Biochemist: A tyrosine sits on a strand of our target, a thioesterase from a Bacteroidota bacterium, where a helix and a strand of a 70-residue minibinder both meet it.

The target sequence is: MISSETQIRVLYAHTDTMGVVSNVRYLEYFEAGRNELLRKIGFPYPEMEKENIALPVIEANIKYISTAKYDDIITIKSEIKDKPTVKIKIFYELSVDKKIITTGYTIHSFINLSTFKPSRPPQRLLNLIKDKT

The starting binder is: GEYEINIRLRFRGDDKKKAKKARKKFRKDLKELLKKSSKKGKKFEKIFKEIEKLAKKHGMYIVGMTIKEH

Modelled complex:
């Protein structure tokens, strides 16, 4: 349906004593990709918050294929493949030099901040995704 | 909330007896870790980090993980 790409250069702070990216950092890389995808769609997190919509993570999946190290450039491809319902699933594919190093997904609920109950995807979001597809 | 966690692990050494012992100890320690995490409502990133530390402690590394909150 819609995808985006962004890049992050690996810093020393991202790595362990062996000079490779710590596994937990990949969740942060997923977040960076997700933020850029929502921006490309035209409905970034600050605008969702103005409309009392939160997007908490309810499931995360990561598959580690190979490592990244200091000064590598990680390309983060983020994608929505399925029309959102009360949940939105975002797929991630991370690569270094066009070789895939990590894949995964996150699933988020749509939460109305006034009621703290699950809600349908905002119609604005659905329209924006449709327009970009 | 309650968490469902699926972890794919590999043992760093070649000794099958040591790998079996390490997995058994890891499973015991993981149950205790998840008990504490469930009571405190910890975030995915913190649970993930603690599981990674536990795997390293027992000579293992994570090749895949799924964390789901109910």
């Amino acid at each position: 349906m819609i995808s985006s790409e962004t890049q992050i250069r690996v810093l020393y702070a991202h790595t362990d004593t062996m000079g490779v990216v710590s596994n937990v950092r990949y969740l942060e890389y997923f977040e960076a990709g997700r933020n850029e995808l929502l921006r490309k769609i035209g409905f970034p997190y600050p605008e969702m918050e103005k409309e009392n919509i939160a997007l908490p993570v309810i499931e995360a999946n990561i598959k580690y294929i190979s490592t990244a190290k200091y000064d590598d450039i990680i390309t983060i491809k983020s994608e929505i493949k399925d029309k959102p319902t009360v949940k939105i699933k975002i797929f991630y594919e991370l690569s270094v030099d066009k070789k895939i190093i990590t894949t995964g997904y996150t699933i988020h609920s749509f939460i109305n901040l006034s009621t703290f109950k699950p809600s349908r995807p905002p119609q604005r979001l659905l329209n924006l995704i449709k327009d970009k597809t | 909330g309650e968490y469902e966690i699926n972890i794919r692990l590999r043992f760093r050494g070649d000794d099958k007896k040591k790998a079996k012992k390490a997995r058994k100890k890891f499973r015991k320690d993981l149950k205790e870790l998840l008990k504490k995490s469930s009571k405190k409502g910890k975030k995915f990133e913190k649970i993930f980090k603690e599981i990674e530390k536990l795997a390293k402690k027992h000579g293992m590394y994570i090749v895949g993980m799924t964390i789901k909150e109910h």

Structural biologist: That is target Y64. Every structure and outcome here is computed, with no binding measured. The binder's second strand pairs with the target's backbone from I58 to Y64, while its second helix lies against target N23, V24 and L27.

Biochemist: The first trial mutates the binder with F48→S, E52→Q, M65→Q and K68→N. Would that hurt binding?

Structural biologist: Yes, it's predicted to hurt badly. The starting F48 nestles among target N23, V24, L27, I62 and Y64, and E52 hydrogen-bonds to target N23. The variant cannot be placed reliably. Losing the aromatic ring is a plausible cause, but the other mutations may contribute.

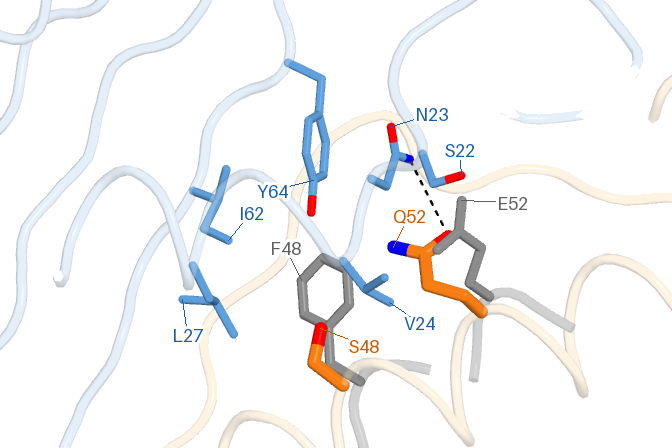
F48→S and E52→Q are shown near target N23, V24, L27 and Y64, with old side chains gray, new ones orange and target residues blue. In every panel, a dashed line is a polar contact in that particular model; the text counts only contacts that most of the models share.

Biochemist: Should E52→N with E69→L bind worse than the start?

Structural biologist: No, it's predicted to bind better, and becomes the current lead. N52 gives up the hydrogen bonds to target N23 and touches target V24. L69 keeps its backbone bond to target I58 and now also packs against it. That hydrophobic contact may help, though neither mutation is tested alone.

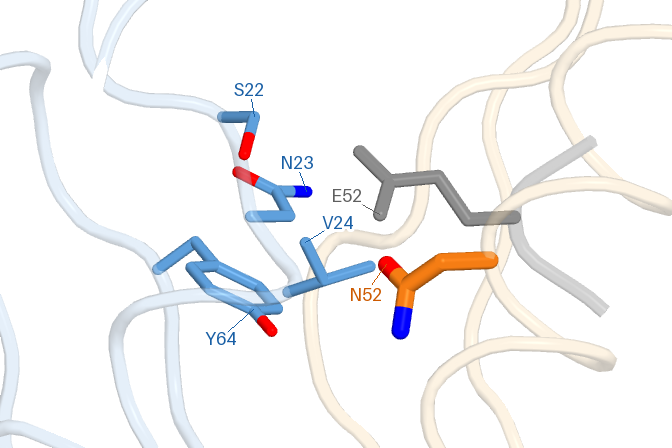
E52→N is shown near target N23, V24 and Y64.

Biochemist: Do F44→L, K49→R, I62→L and T66→I make the binder stickier?

Structural biologist: No, far less sticky in the prediction. L44 no longer reaches target A60, and I66 lacks the hydroxyl for threonine's hydrogen bond to target N61. R49 and L62 keep their predecessors' partners. No single culprit can be named.

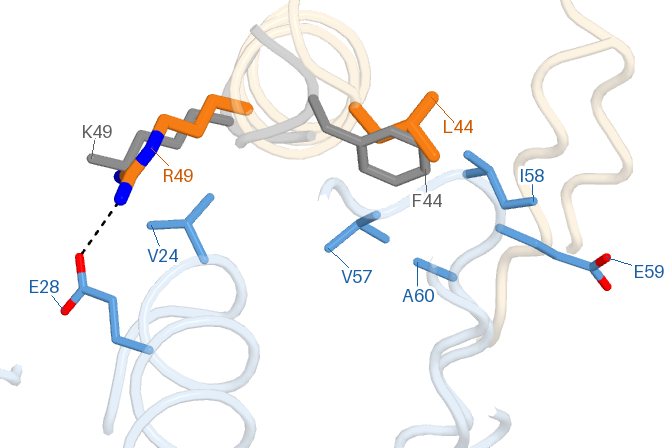
F44→L and K49→R are shown with target V24, E28 and V57 through A60.

Biochemist: Is F44→V alone predicted to be an improvement?

Structural biologist: Yes, an improvement, and it is carried forward. Valine keeps target V57 and I58 while letting go of E59 and A60. Along the binder helix, E45 now touches target V57 and N52 hydrogen-bonds to target Y64. Perhaps the smaller side chain lets the helix settle better.

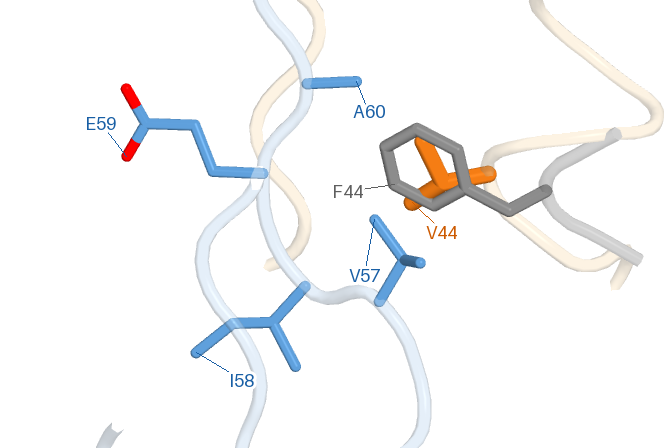
F44→V is shown beside target V57 through A60.

Biochemist: Would I62→V on the binder's strand hurt?

Structural biologist: No, it's predicted to have no real effect, so the current lead stays. Both side chains rest against target Y64, suggesting that isoleucine's extra carbon is dispensable.

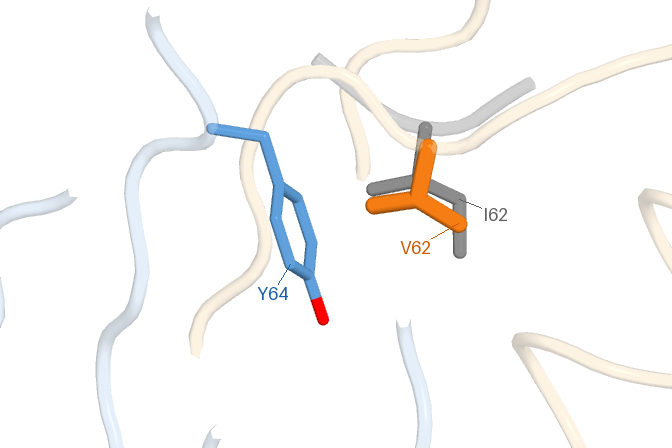
Binder I62→V is shown beside target Y64.

Biochemist: Should E45→K with N52→L bind worse than the current lead?

Structural biologist: Yes, it's computed to be worse. K45 leaves target L27 and V57 for a salt bridge with target E31. L52 touches target N23, V24 and Y64, but its side chain cannot hydrogen-bond to the tyrosine. Either loss could matter.

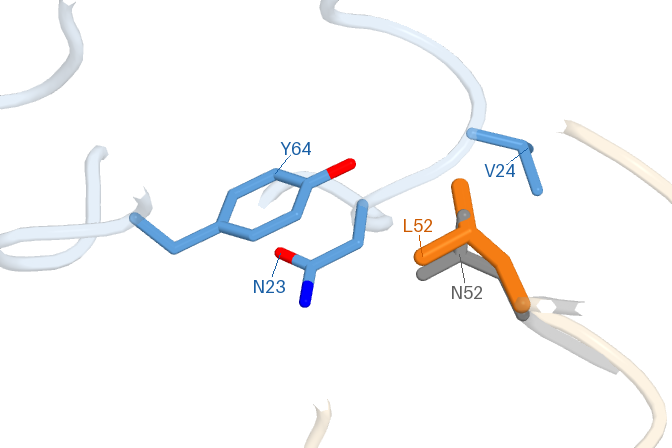
N52→L is shown among target N23, V24 and Y64.

Biochemist: Do V44→M and K53→Y make it stickier?

Structural biologist: No, less sticky, as modelled. M44 reaches target E59 and A60 as phenylalanine did, and the gains that came with valine disappear, along with binder K56's salt bridge to target D16. Y53 finds no lasting partner, where lysine grazed target V24. This fits a preference for a small residue at 44, without isolating it.

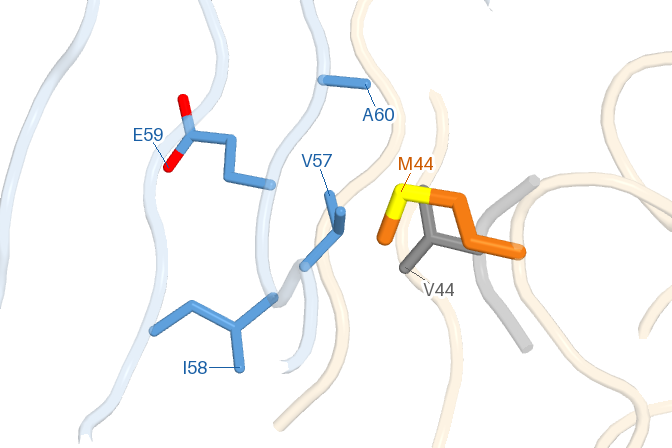
V44→M is shown beside target V57 through A60.

Biochemist: Is E45→L an improvement?

Structural biologist: No, a predicted step backward. Leucine touches target L27 and V57 just as glutamate does, so the local contacts don't explain it. Elsewhere, binder K49, N52 and K56 lose their polar links to target E28, Y64 and D16, respectively, which may reflect a shifted helix.

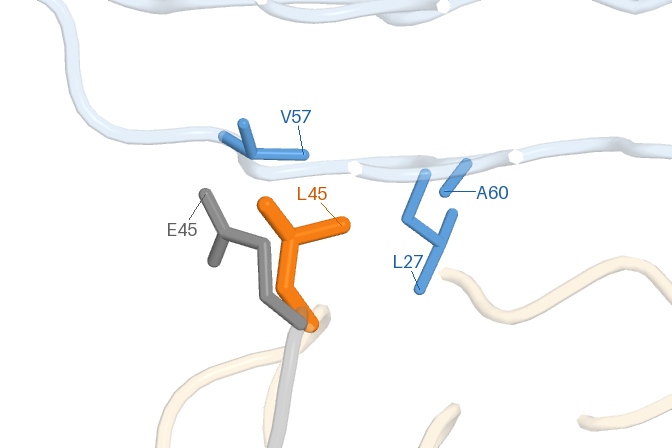
E45→L is shown near target L27, V57 and A60.

Biochemist: Would E45→F with I67→E hurt?

Structural biologist: Yes, severely by prediction, leaving no dependable bound arrangement. Binder I67 pairs with target A60 through its backbone, which glutamate could also do in principle. A charge there, or a bulky ring against target L27 and V57, may fit poorly.

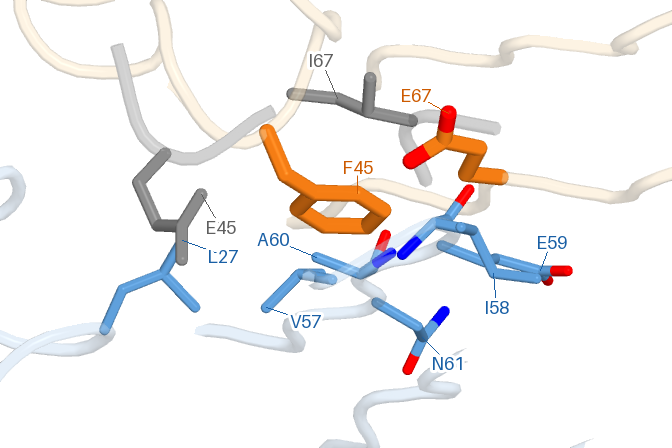
E45→F and I67→E are laid onto the earlier design's pose, near target L27, V57 and A60.

Biochemist: Should we expect worse binding from I62→H, M65→Y, T66→M and K68→H?

Structural biologist: Yes, far worse is expected. All lie on the pairing strand, where the old residues contact target Y64, I62, N61 and E59. The variant's placement is too uncertain to say which contacts fail.

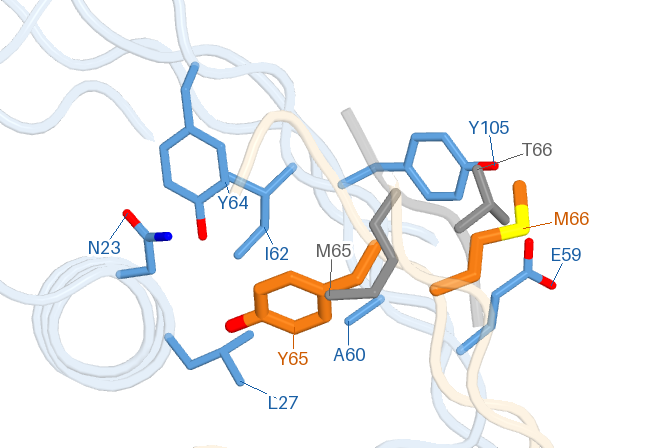
M65→Y and T66→M are shown near target L27, E59, I62 and Y105.

Biochemist: Do E45→T and K56→E make it stickier?

Structural biologist: No, it's predicted to be less sticky. T45 still touches target L27 and V57, but E56 puts a negative charge beside target D16, replacing a salt bridge. Repulsion may contribute, as may the loss of binder N52's hydrogen bond to target Y64.

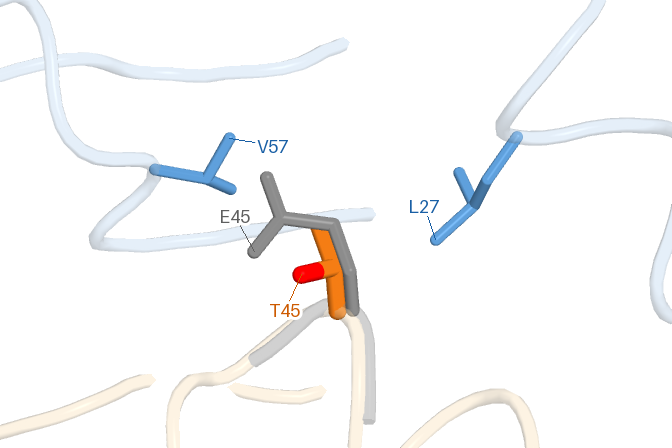
E45→T is shown beside target L27 and V57.

Biochemist: Do E45→R, F48→M, G64→A and T66→D improve on the current lead?

Structural biologist: No, they are a large step backward in the prediction. R45 turns to target E31, and M48 loses target V24 and I62, touching L27 and A60. A64 meets target K63. D66 hydrogen-bonds to target N61 and Y105 but brings its charge close to target E59. Lost packing and repulsion could both be involved.

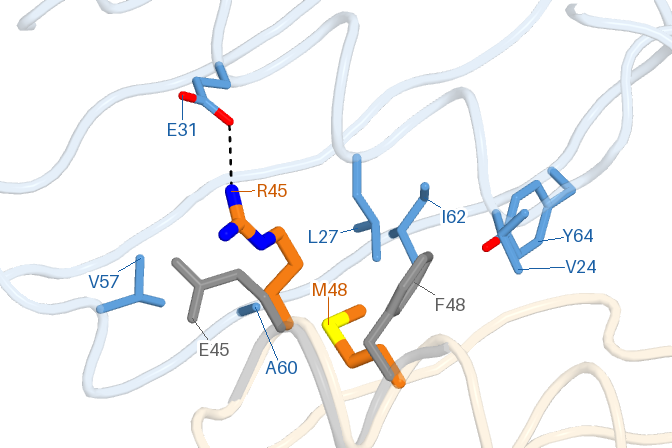
F48→M and E45→R are shown with target V24, L27, E31 and I62.

Biochemist: Would K56→G hurt?

Structural biologist: No, likely no real effect on predicted binding, and the current lead is unchanged. The salt bridge to target D16 disappears, so it apparently contributes little, as is common for charge pairs that compete with water.

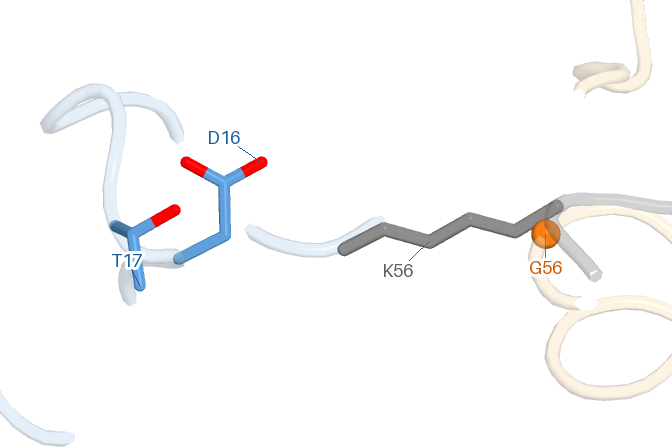
K56→G is shown near target D16 and T17.

Biochemist: Should the variant with K46→E, Y61→Q, V63→I and G64→E bind worse?

Structural biologist: No, it's predicted to bind better, and all four enter the current lead. Where glycine only brushed the target, E64 hydrogen-bonds to target N61 and lies against target K63. I63 keeps the backbone bond to target Y64, and binder positions 46 and 61 have no persistent target contact before or after. E64 is a tempting explanation, but the credit belongs to the set.

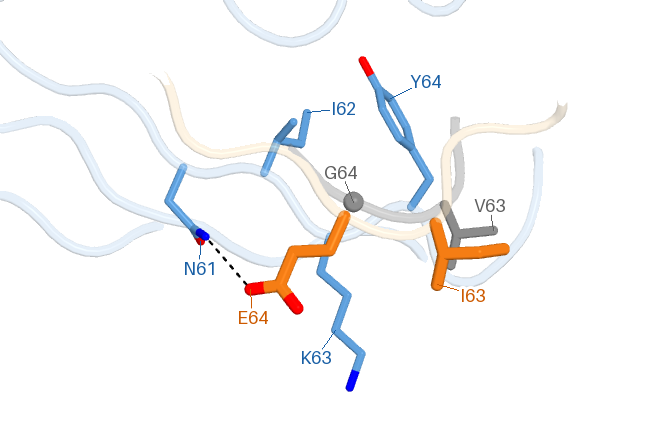
V63→I and G64→E are shown along target N61 through Y64.

Biochemist: Do K53→L and I62→V make that design stickier?

Structural biologist: No, about equally sticky as modelled, so neither is kept. L53 touches target V24 as lysine does in the current lead, and V62 again preserves the contact with target Y64.

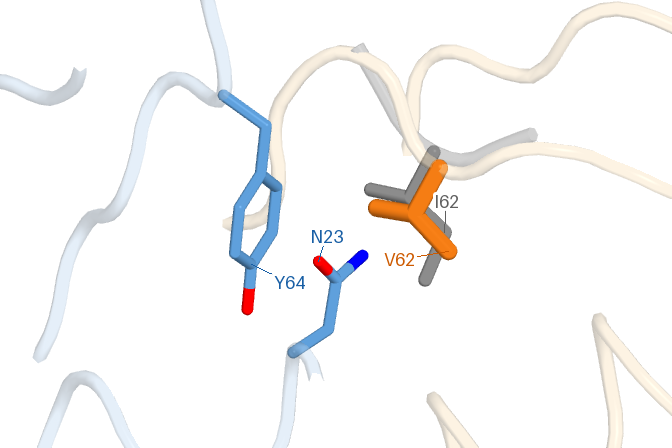
Binder I62→V is shown with target N23 and Y64.

Biochemist: Are S37→A, E46→K, I67→L and K68→R an improvement?

Structural biologist: No, they're predicted to be roughly equal, and are left behind. Binder positions 37 and 46 make no lasting target contact, and L67 keeps the backbone bond to target A60. R68 adds a salt bridge to target E59, with no evident net benefit.

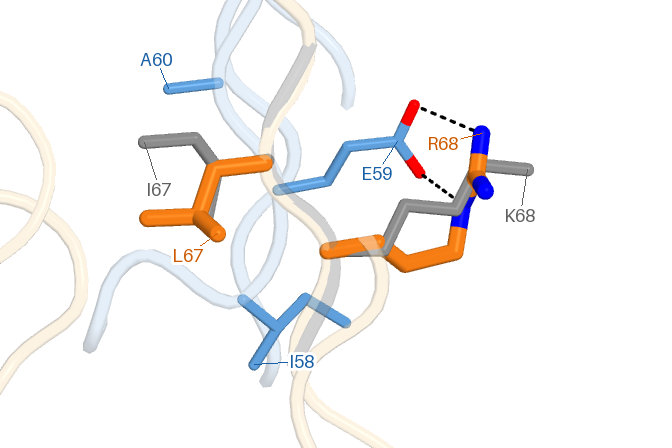
I67→L and K68→R are shown beside target I58, E59 and A60.

Biochemist: Would E45→D with N52→Q hurt?

Structural biologist: Yes, it's predicted to hurt. The shorter D45 loses target V57 and hardly reaches L27. The longer Q52 still hydrogen-bonds to target Y64 but trades target N23 for V24, which binder F48 and K53 no longer touch. Both mutations conserve chemistry, so length probably matters at one position or both.

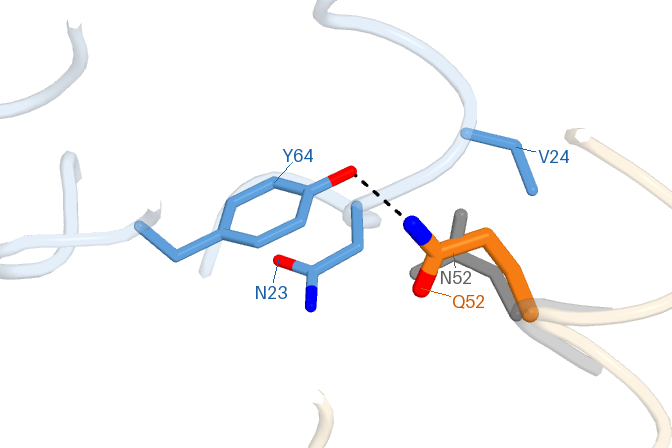
N52→Q is shown among target N23, V24 and Y64.

Biochemist: Should R8→E with I67→L bind worse than the current lead?

Structural biologist: No, about the same by prediction, so the current lead stands. Replacing R8, on the binder's first strand, removes a positive charge near target K63 but creates no stable contact. L67 again pairs with target A60.

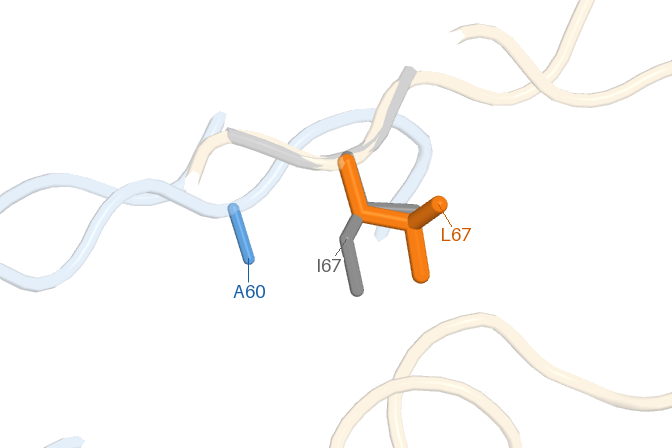
I67→L is shown beside target A60.

Biochemist: Which design is best overall?

Structural biologist: The one carrying F44→V, K46→E, E52→N, Y61→Q, V63→I, G64→E and E69→L. It is predicted to be far better than the start, with a confidently modelled interface.

Its sequence is: GEYEINIRLRFRGDDKKKAKKARKKFRKDLKELLKKSSKKGKKVEEIFKEINKLAKKHGMQIIEMTIKLH

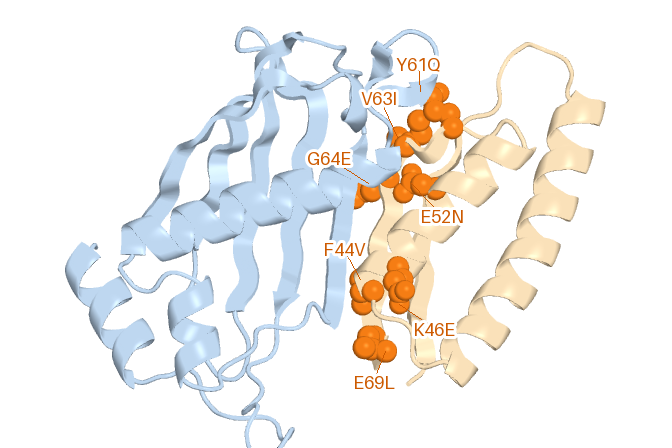
The final complex is shown with the target pale blue, the binder pale orange and side chains that differ from the start as orange spheres.

Biochemist: So what does this target want from a binder?

Structural biologist: The predictions favor a strand whose positions 63, 65, 67 and 69 pair with the backbone of target Y64, I62, A60 and I58. Binder position 62 accepts isoleucine or valine, and 67 isoleucine or leucine. Binder E64 and T66 hydrogen-bond to target N61, and L69 packs against target I58, though none is tested alone.

On the binder helix, they favor a small valine at 44, glutamate at 45 against target L27 and V57, phenylalanine at 48 in the hydrophobic patch, and asparagine at 52 reaching target Y64. The salt bridge from binder K56 looks optional. Every variant replacing E45 fares worse. On the weaker evidence of combined mutations, the predictions also disfavor losing the ring at 48 and placing acids at binder positions 56, 66 or 67.